Fitting a nanobody to an SRPBCC family protein

This site asks a binder to cover a greasy surface while accommodating the charges beside it. The target, an SRPBCC family protein from Actinomycetota, presents a helix rich in aliphatic side chains next to a nonpolar patch of strands and loops, with arginines among them. All structures and binding outcomes described here are computed predictions, and none has been measured in an experiment.

Target sequence: MSAVRATIDLPADPQRVWDVIMDPHQLERWVTIHRELCSVDDGPPAKGFTMEQRMSIRGAPVTITWEIDELDPPRRATWNGAGPARATAFIEYALEEIPEGTRFHYTNDFTPPGGVIGRVASRALMGGVPDREAAASLERLRALLAAD

Starting nanobody (VHH) sequence: EVQLVESGGGVVQPGGSLRLSCAASGFIFTDSIMYWYRQAAGIERELIAAIVSDGFSDYVDSVKGRFTISRDNSENTMYLQMNSLRAEDTGLYYCARAPIADIWEFLAHGTFLSWGQGTLVTVSS

The two are predicted to dock like this:
């Protein structure tokens, strides 16, 4: 079990960053492992808002159902994710205003299924690749915001 | 075609040791998680150990401390060193593999394992 933590300074105010990172239809623009938004609730983000996202981690496709748990726009949001075989995930977006724009603190904490098979699968999927993909996704976000 | 060939089984007294090998071909060895399973007569096949391409391994409690799984990626071979063998370790030992790309389907449904034919281990006085 390991958390991925990454931080990046973005050249946009917190509301502009928020509008991008909380829009499920923009995931394909910045999230490197994103493949498909399979379903998404109508309307704006709110506690209980649900989306279903297909991703690929090290070539292994996985579908996670995400639900917003905590929401304090434009500063903080958390998502709870449910995956296959009772695997779970947690994401926190935290935005801090800075003179040059926004500092984005990203956390992703993945809990694999228990037992030998789950622990070994988690090691196989998580050996350094998620940290690199998180950093790459944040850099894509920075580039996308800089081009606006 | 995926092929997994186990060897090294035999008859041994309680307290003895055996080393099993699994020779693999037909796939990229480092793209797969490798497993040892065993099956005693009248019982379902049970997982005993697993190993990732970087050497990370894990064991069920009944063999922890007595068995050691390892792999040689340059030789496409997995091993199981079995020490302090007991009568209840008697059974047919299978090598198995799951590609990393299929791991979520395997976790959800138990599919996509490839199996060898097994090697027999008998622990008797």
């Amino acid at each position: 079990m390991s958390a991925v933590r990454a931080t990046i300074d973005l050249p946009a105010d917190p509301q502009r960053v928020w509008d991008v990172i909380m829009d499920p239809h923009q995931l394909e623009r910045w999230v490197t492992i994103h493949r498909e938004l399979c379903s998404v609730d109508d309307g704006p983000p709110a506690k209980g808002f649900t989306m279903e996202q297909r991703m690929s981690i090290r070539g292994a496709p996985v579908t996670i159902t995400w639900e917003i748990d905590e929401l304090d726009p434009p500063r903080r949001a958390t998502w709870n994710g449910a995956g296959p075989a009772r695997a779970t995930a947690f994401i926190e977006y935290a935005l801090e205003e800075i003179p040059e724009g926004t500092r984005f603190h990203y956390t992703n904490d993945f809990t694999p299924p228990g037992g030998v098979i789950g622990r070994v699968a988690s090691r196989a999927l998580m050996g350094g690749v998620p940290d690199r993909e998180a950093a790459a996704s944040l850099e894509r976000l920075r580039a996308l915001l800089a081009a606006d | 075609e995926v092929q997994l060939v186990e060897s090294g089984g035999g008859v041994v007294q309680p307290g003895g040791s055996l080393r099993l090998s699994c020779a693999a071909s037909g796939f990229i060895f480092t793209d797969s998680i490798m497993y040892w399973y065993r099956q005693a007569a009248g019982i379902e096949r049970e997982l005993i150990a697993a190993i990732v391409s970087d050497g990370f391994s894990d064991y069920v409690d009944s063999v922890k401390g007595r068995f050691t799984i390892s792999r040689d990626n340059s030789e496409n071979t997995m091993y199981l060193q079995m020490n302090s063998l007991r009568a209840e370790d008697t059974g047919l030992y299978y090598c198995a593999r799951a590609p990393i790309a299929d791991i979520w389907e395997f976790l959800a449904h138990g599919t996509f394992l490839s199996w060898g034919q097994g090697t027999l281990v008998t622990v008797s006085s």

Residues are numbered sequentially along each chain, not by an antibody scheme. Every mutation is in the binder, and each step is made on the running best and compared with it.

Step 1 is A50Y/A108L. In CDR2, A50 rests against target V120 on the helix, while A108 in CDR3 grazes target P84 and A85. The pair is predicted to destabilize the complex. The variant cannot be placed reliably, so its contacts are unknown. Tyrosine may be too large for the space against the helix, though the leucine could also be responsible.

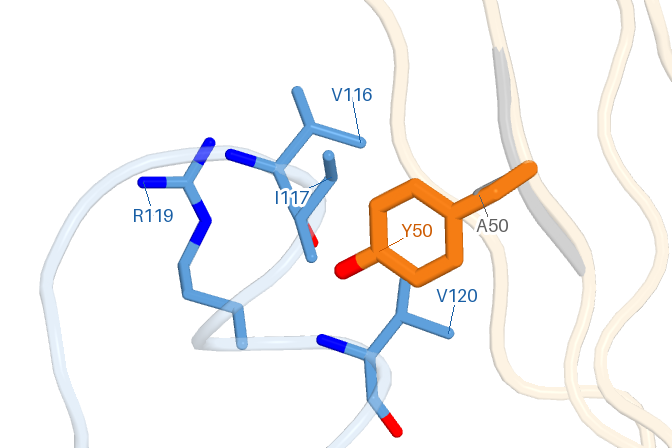
A50Y overlaid on the earlier pose, with the old side chain in gray, the new one in orange, and target V116, I117, R119 and V120 in blue. Only one of the repeated predictions is pictured each time, with dashes for its possible hydrogen bonds; only those that persist from model to model count as bonds in the text.

Step 2 is D58F/W104F. In CDR2, D58 touches target V116 and forms a salt bridge with target R119. In CDR3, W104 lies against target A60, V62, P84, F110 and L125. The prediction is a strongly destabilized complex, and no dependable pose emerges. Losing the charge pair is a plausible cause, but this step cannot separate the two mutations.

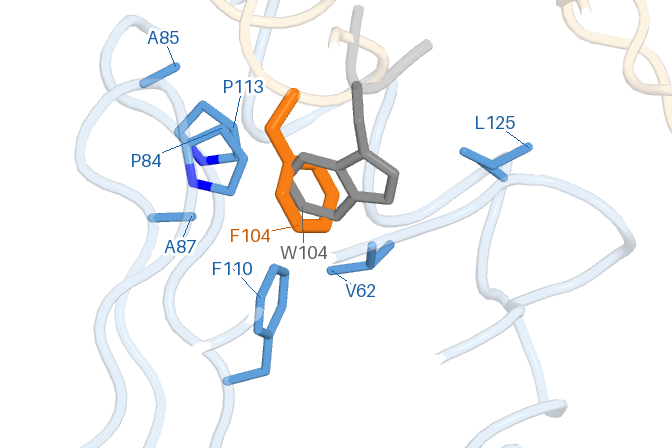
W104F among target V62, P84, F110 and L125.

Step 3 combines V52L/W104F, changing the same tryptophan along with a CDR2 valine that meets target V120, R123 and A124. Predicted stability is about the same, and the starting design stays. L52 keeps the valine's partners, while F104 gives up target F110 and adds target I57 and P61. Elsewhere, binder I33 loses target A124 and binder I103 loses target L125, so gains and losses may cancel. That F104 is tolerated here casts suspicion on D58F in step 2.

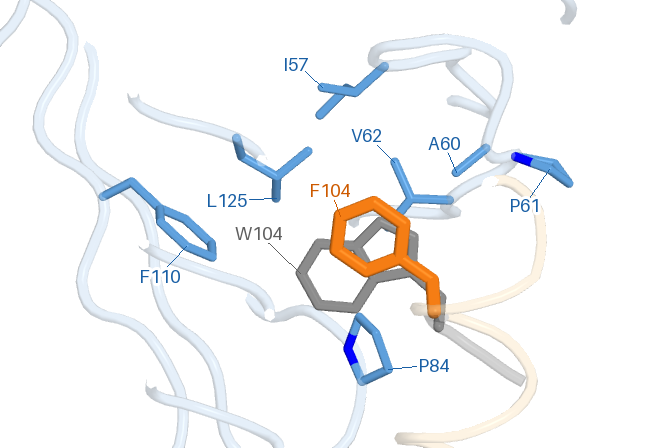
W104F with target I57, A60, P61, V62, P84, F110 and L125.

Step 4 makes V52I alone, at the valine facing target V120, R123 and A124. It is predicted to leave stability essentially unchanged and is not kept. Isoleucine touches the same residues, so its extra carbon apparently finds little more to bury.

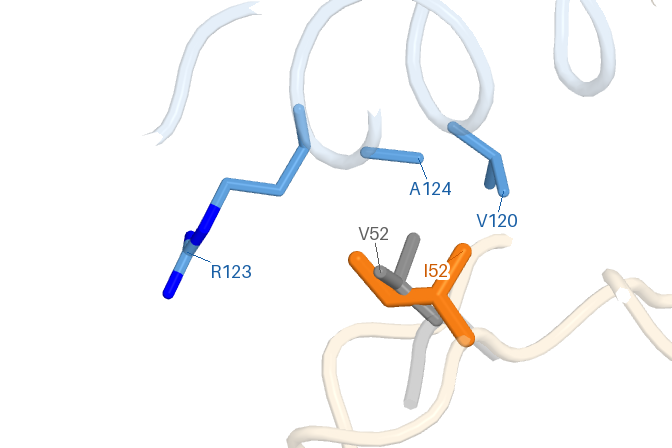
V52I beside target V120, R123 and A124.

Step 5 is A101V/F112G, both in CDR3. A101 only brushes target G59, A60 and P61, and binder F112 has no persistent contact with the target. Together they are predicted to stabilize the complex, and both enter the running best. V101 now sits against target G59, while G112 remains uninvolved. Glycine leaves its backbone exposed, which a compact branched side chain may cover well, although removing the phenylalanine could also help by reshaping CDR3.

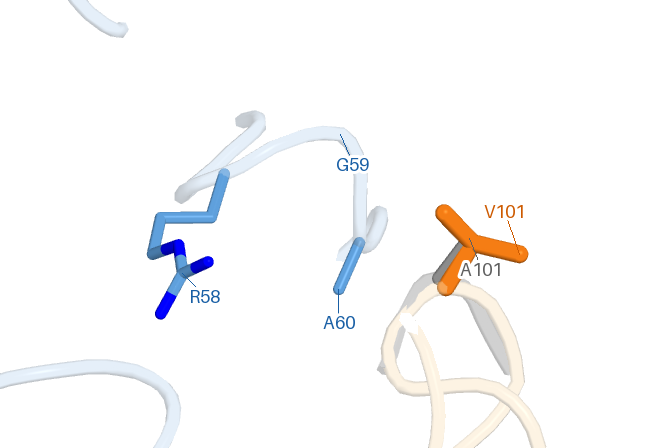
A101V next to target R58, G59 and A60.

Step 6 is I33Y in CDR1, where the isoleucine lies on target V120 and A124. This mutation is predicted to destabilize the complex greatly. Y33 hydrogen bonds to the backbone of target R58 and A60 and touches target L125, but the nanobody shifts. New contacts appear, including a salt bridge from binder D54 to target R132, while binder A50 and V52 leave target V120 and binder L47 leaves target V116. The larger ring probably displaces a helix fit worth more than the new bonds.

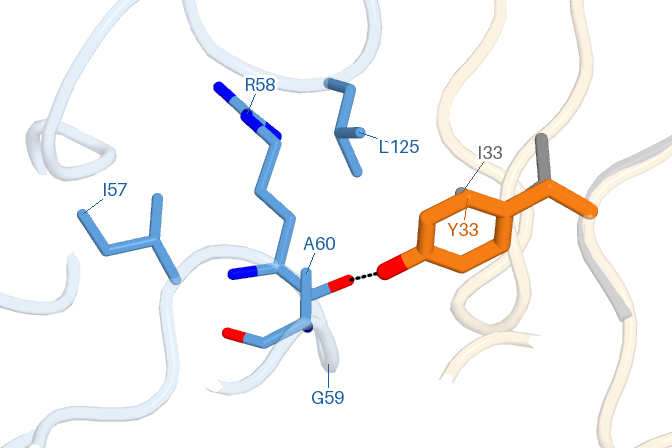
I33Y near target R58, A60 and L125, with the old binder laid onto the new pose.

Step 7 makes W104F by itself. In the running best, the tryptophan touches target A60, V62, P84, F110, P113 and L125. The complex is predicted to be stabilized, and F104 is carried forward. It retains target A60, V62, P84 and L125, suggesting that the smaller ring sits more comfortably despite its shorter reach. The contrast with step 3 may reflect the absence of V52L or the presence of A101V/F112G.

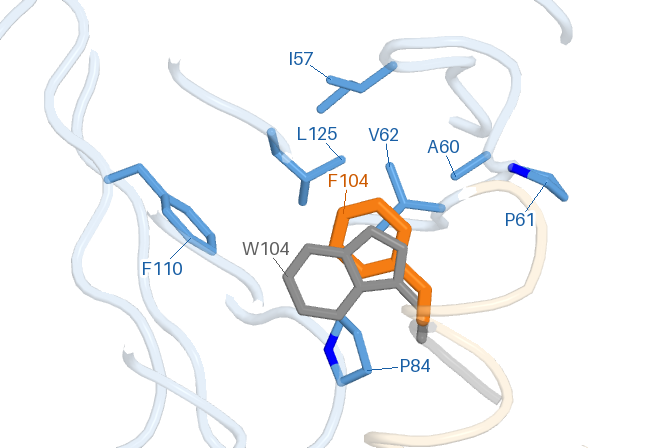
W104F surrounded by target A60, V62, P84, F110 and L125.

Step 8 is V101M, replacing the valine that covers target G59. Methionine is predicted to destabilize the complex. It only skims target G59, A60 and P61, as alanine did. A long, flexible chain seems less able than valine to settle on this stretch.

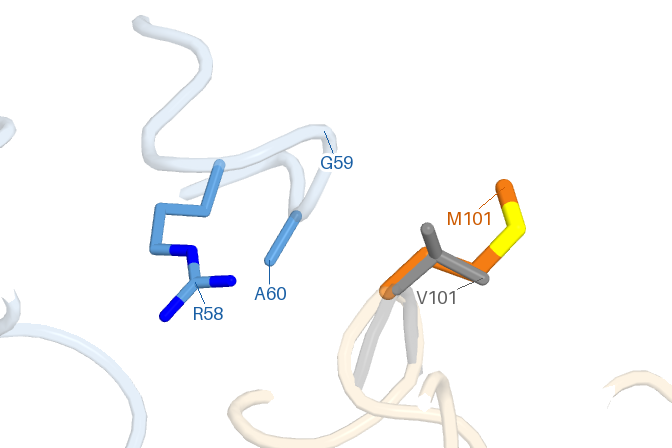
V101M beside target R58, G59 and A60.

Step 9 is D102E, at a CDR3 position without a lasting target contact. No real change in stability is predicted, so D102 stays. Glutamate finds no partner either, consistent with the same charge remaining outside the interface.

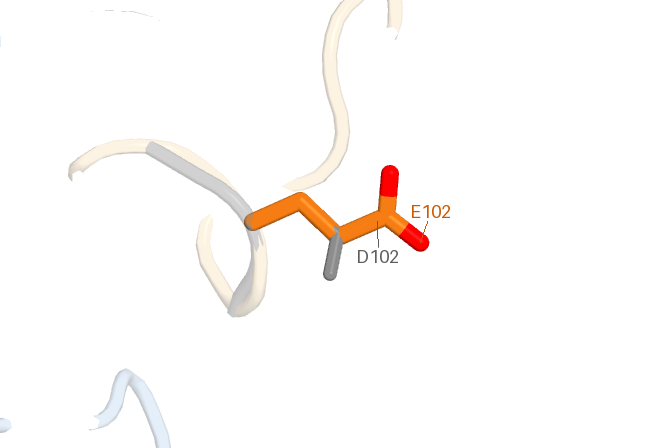
D102E, with no target residue close enough to be drawn.

Step 10 is A50F/F104I. A50 faces target V120, and F104 covers target A60, V62, P84 and L125. Severe destabilization is predicted, with a pose too uncertain to read. As in step 1, an aromatic ring at binder position 50 may crowd the helix, but losing the ring at 104 could contribute too.

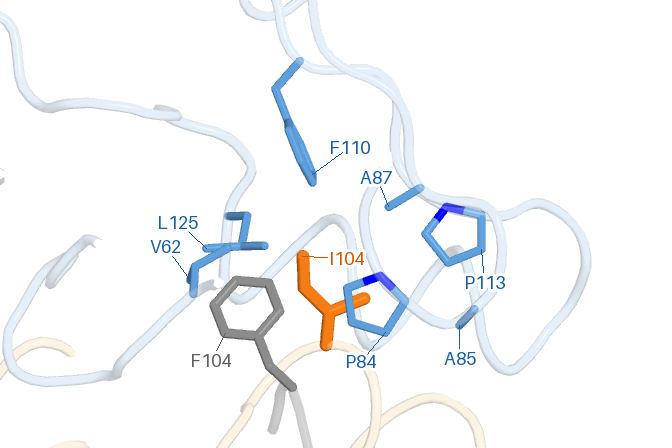
F104I among target V62, P84, F110 and L125.

Step 11, V101M/F104L, changes the valine on target G59 and the phenylalanine on the nonpolar patch. These mutations are predicted to destabilize the complex. M101 again makes only glancing contact. L104 holds target V62, P84 and L125 but loses target A60, and binder L107 picks up target A85. Because V101M is unfavorable alone, the leucine's own effect remains unclear.

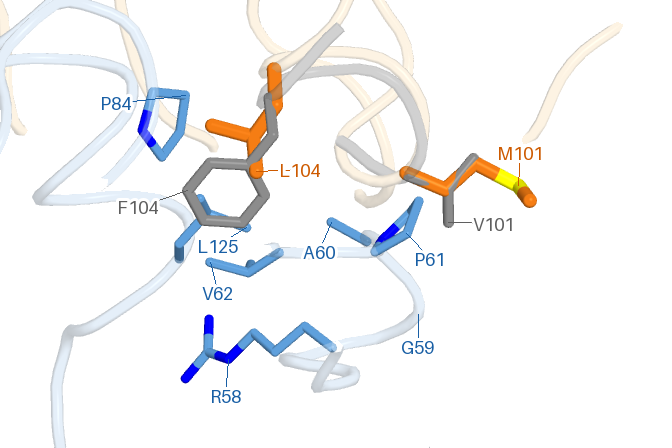
V101M/F104L with target G59, A60, V62, P84 and L125.

Step 12 is S32D/A98V, in CDR1 and CDR3 respectively, where neither original residue consistently touches the target. The pair is predicted to stabilize the complex and joins the running best. The new residues make no steady target contact either. However, binder D31 gains a salt bridge with target R58 and binder I100 gains contact with target A124, while binder L107 loses target I117. The benefit is probably indirect, through loop positioning, and cannot be assigned to either mutation.

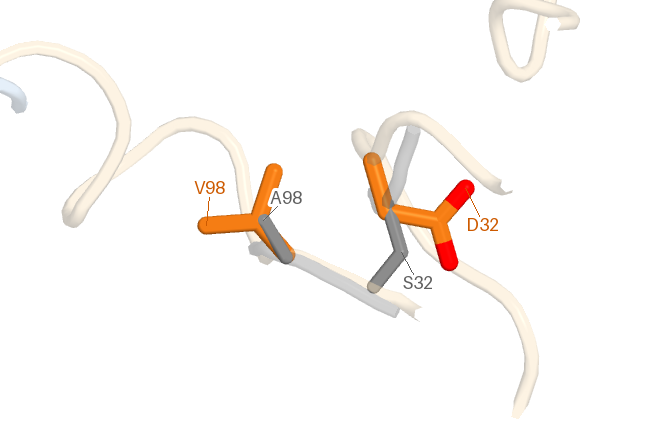
S32D/A98V, with no target residue near enough to be shown.

Step 13 is Y35F/Y59I. Y35 has no regular target partner, and Y59 lightly touches target V116. The predicted effect on stability is negligible, and both tyrosines stay. F35 just reaches target I117 and I59 still grazes target V116, contacts that are probably too marginal to matter.

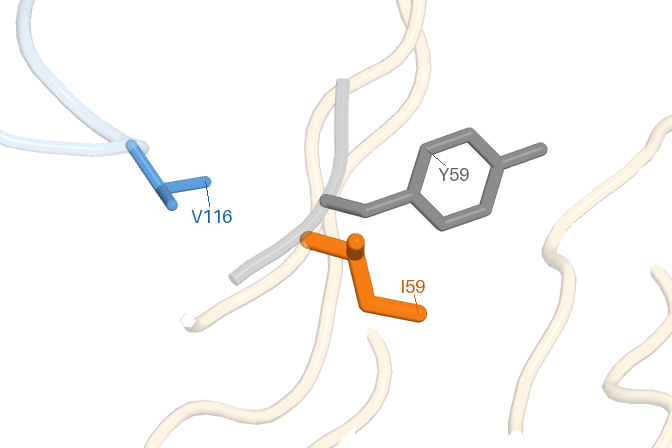
Y59I near target V116.

Step 14 is V52W/F104M. At this point V52 meets target V120 and A124, and F104 meets target I57, A60, V62, P84 and L125. The combination is predicted to destabilize the complex sharply and yields no trustworthy pose. Tryptophan may overfill a position that accepts leucine and isoleucine, and methionine lacks the flat face of phenylalanine. Either could account for the loss.

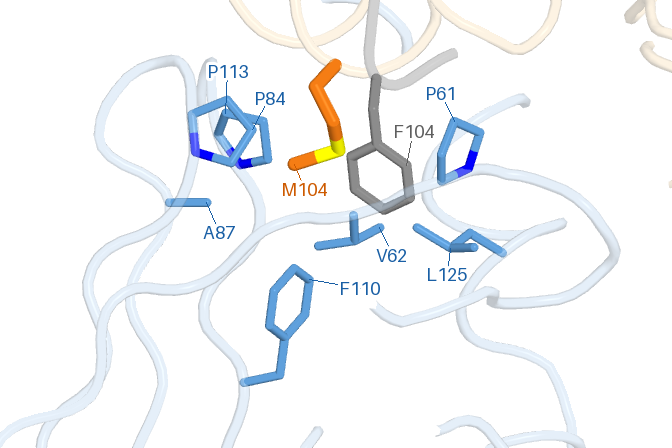
F104M among target V62, P84, F110 and L125.

Step 15 is D58G/A108L. D58 touches target V116 and pairs with target R119, while A108 is at the fringe of target P84. Here the complex is predicted to be destabilized. G58 loses the salt bridge and only brushes target V116 and V120, although L108 settles on target P84 and binder I100 gains target L125. The added nonpolar contact apparently fails to make up for the aspartate, a reading that also fits step 2.

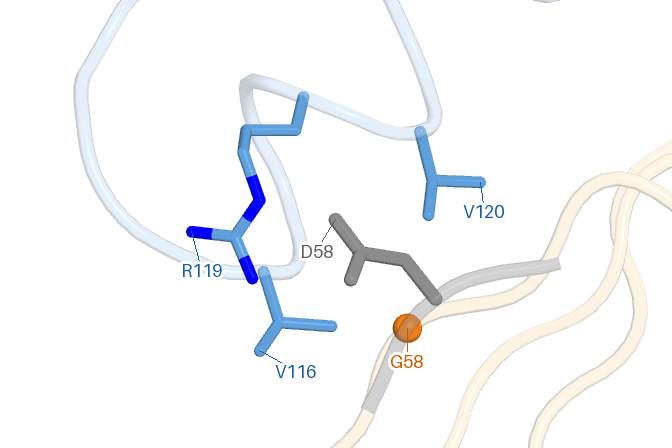
D58G opposite target V116, R119 and V120.

Step 16, V101A/F104W, restores the starting residues in place of the valine on target G59 and the phenylalanine on the nonpolar patch. The reversal is predicted to destabilize the complex. A101 returns to faint contact, while W104 reaches target A87 and F110 but loses target I57. This agrees with steps 5 and 7, though it isolates neither position.

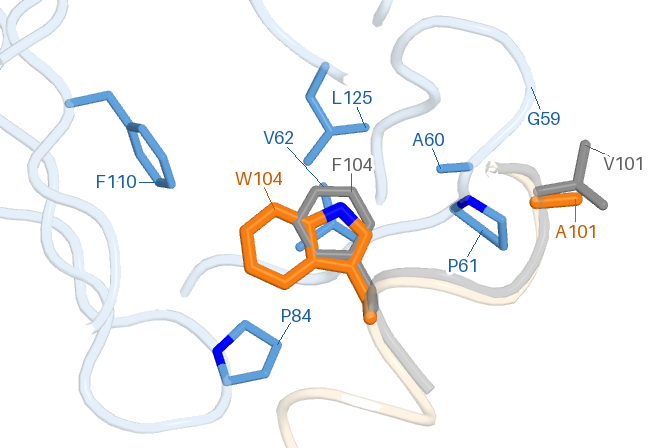
V101A/F104W with target G59, A60, V62, P84, F110 and L125.

The best design overall comes from step 12 and carries S32D/A98V/A101V/W104F/F112G. Its complex is predicted to be far more stable than the starting one, with moderate confidence in the modelled interface.

Final sequence: EVQLVESGGGVVQPGGSLRLSCAASGFIFTDDIMYWYRQAAGIERELIAAIVSDGFSDYVDSVKGRFTISRDNSENTMYLQMNSLRAEDTGLYYCARVPIVDIFEFLAHGTGLSWGQGTLVTVSS

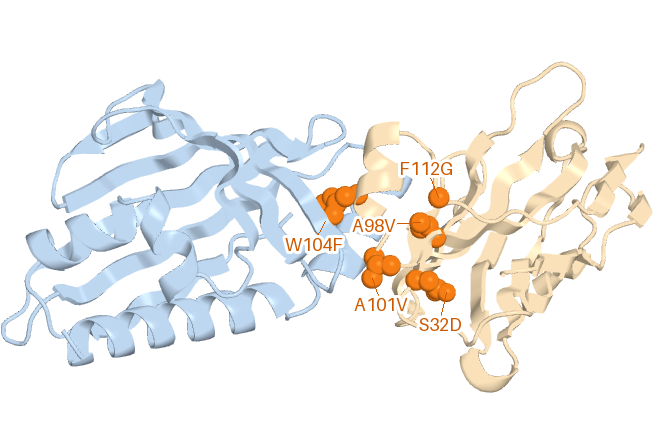
The final complex, with the target in pale blue, the binder in pale orange, and side chains that differ from the start as orange spheres.

The predictions favor a binder that covers the target helix with closely sized nonpolar side chains. Binder I33, A50, V52 and F56 gather around target V120, while binder L47, I100, I103, F106 and L107 extend the cover over target V116, I117, A121, A124 and L125. Position 52 of the binder tolerates valine, isoleucine or leucine. On the neighboring patch, phenylalanine is favored over tryptophan at binder position 104, and compact valine over methionine at 101. Acidic side chains complete the interface, with binder D31, D54 and D58 pairing with target R58, R123 and R119 respectively.

The predictions argue against tyrosine at binder position 33. They also disfavor aromatic rings at 50 or 52 and removal of the aspartate at 58, although that evidence comes only from paired mutations. For this target, they favor preserving the helix fit and its salt bridges over adding bulk to reach more surface.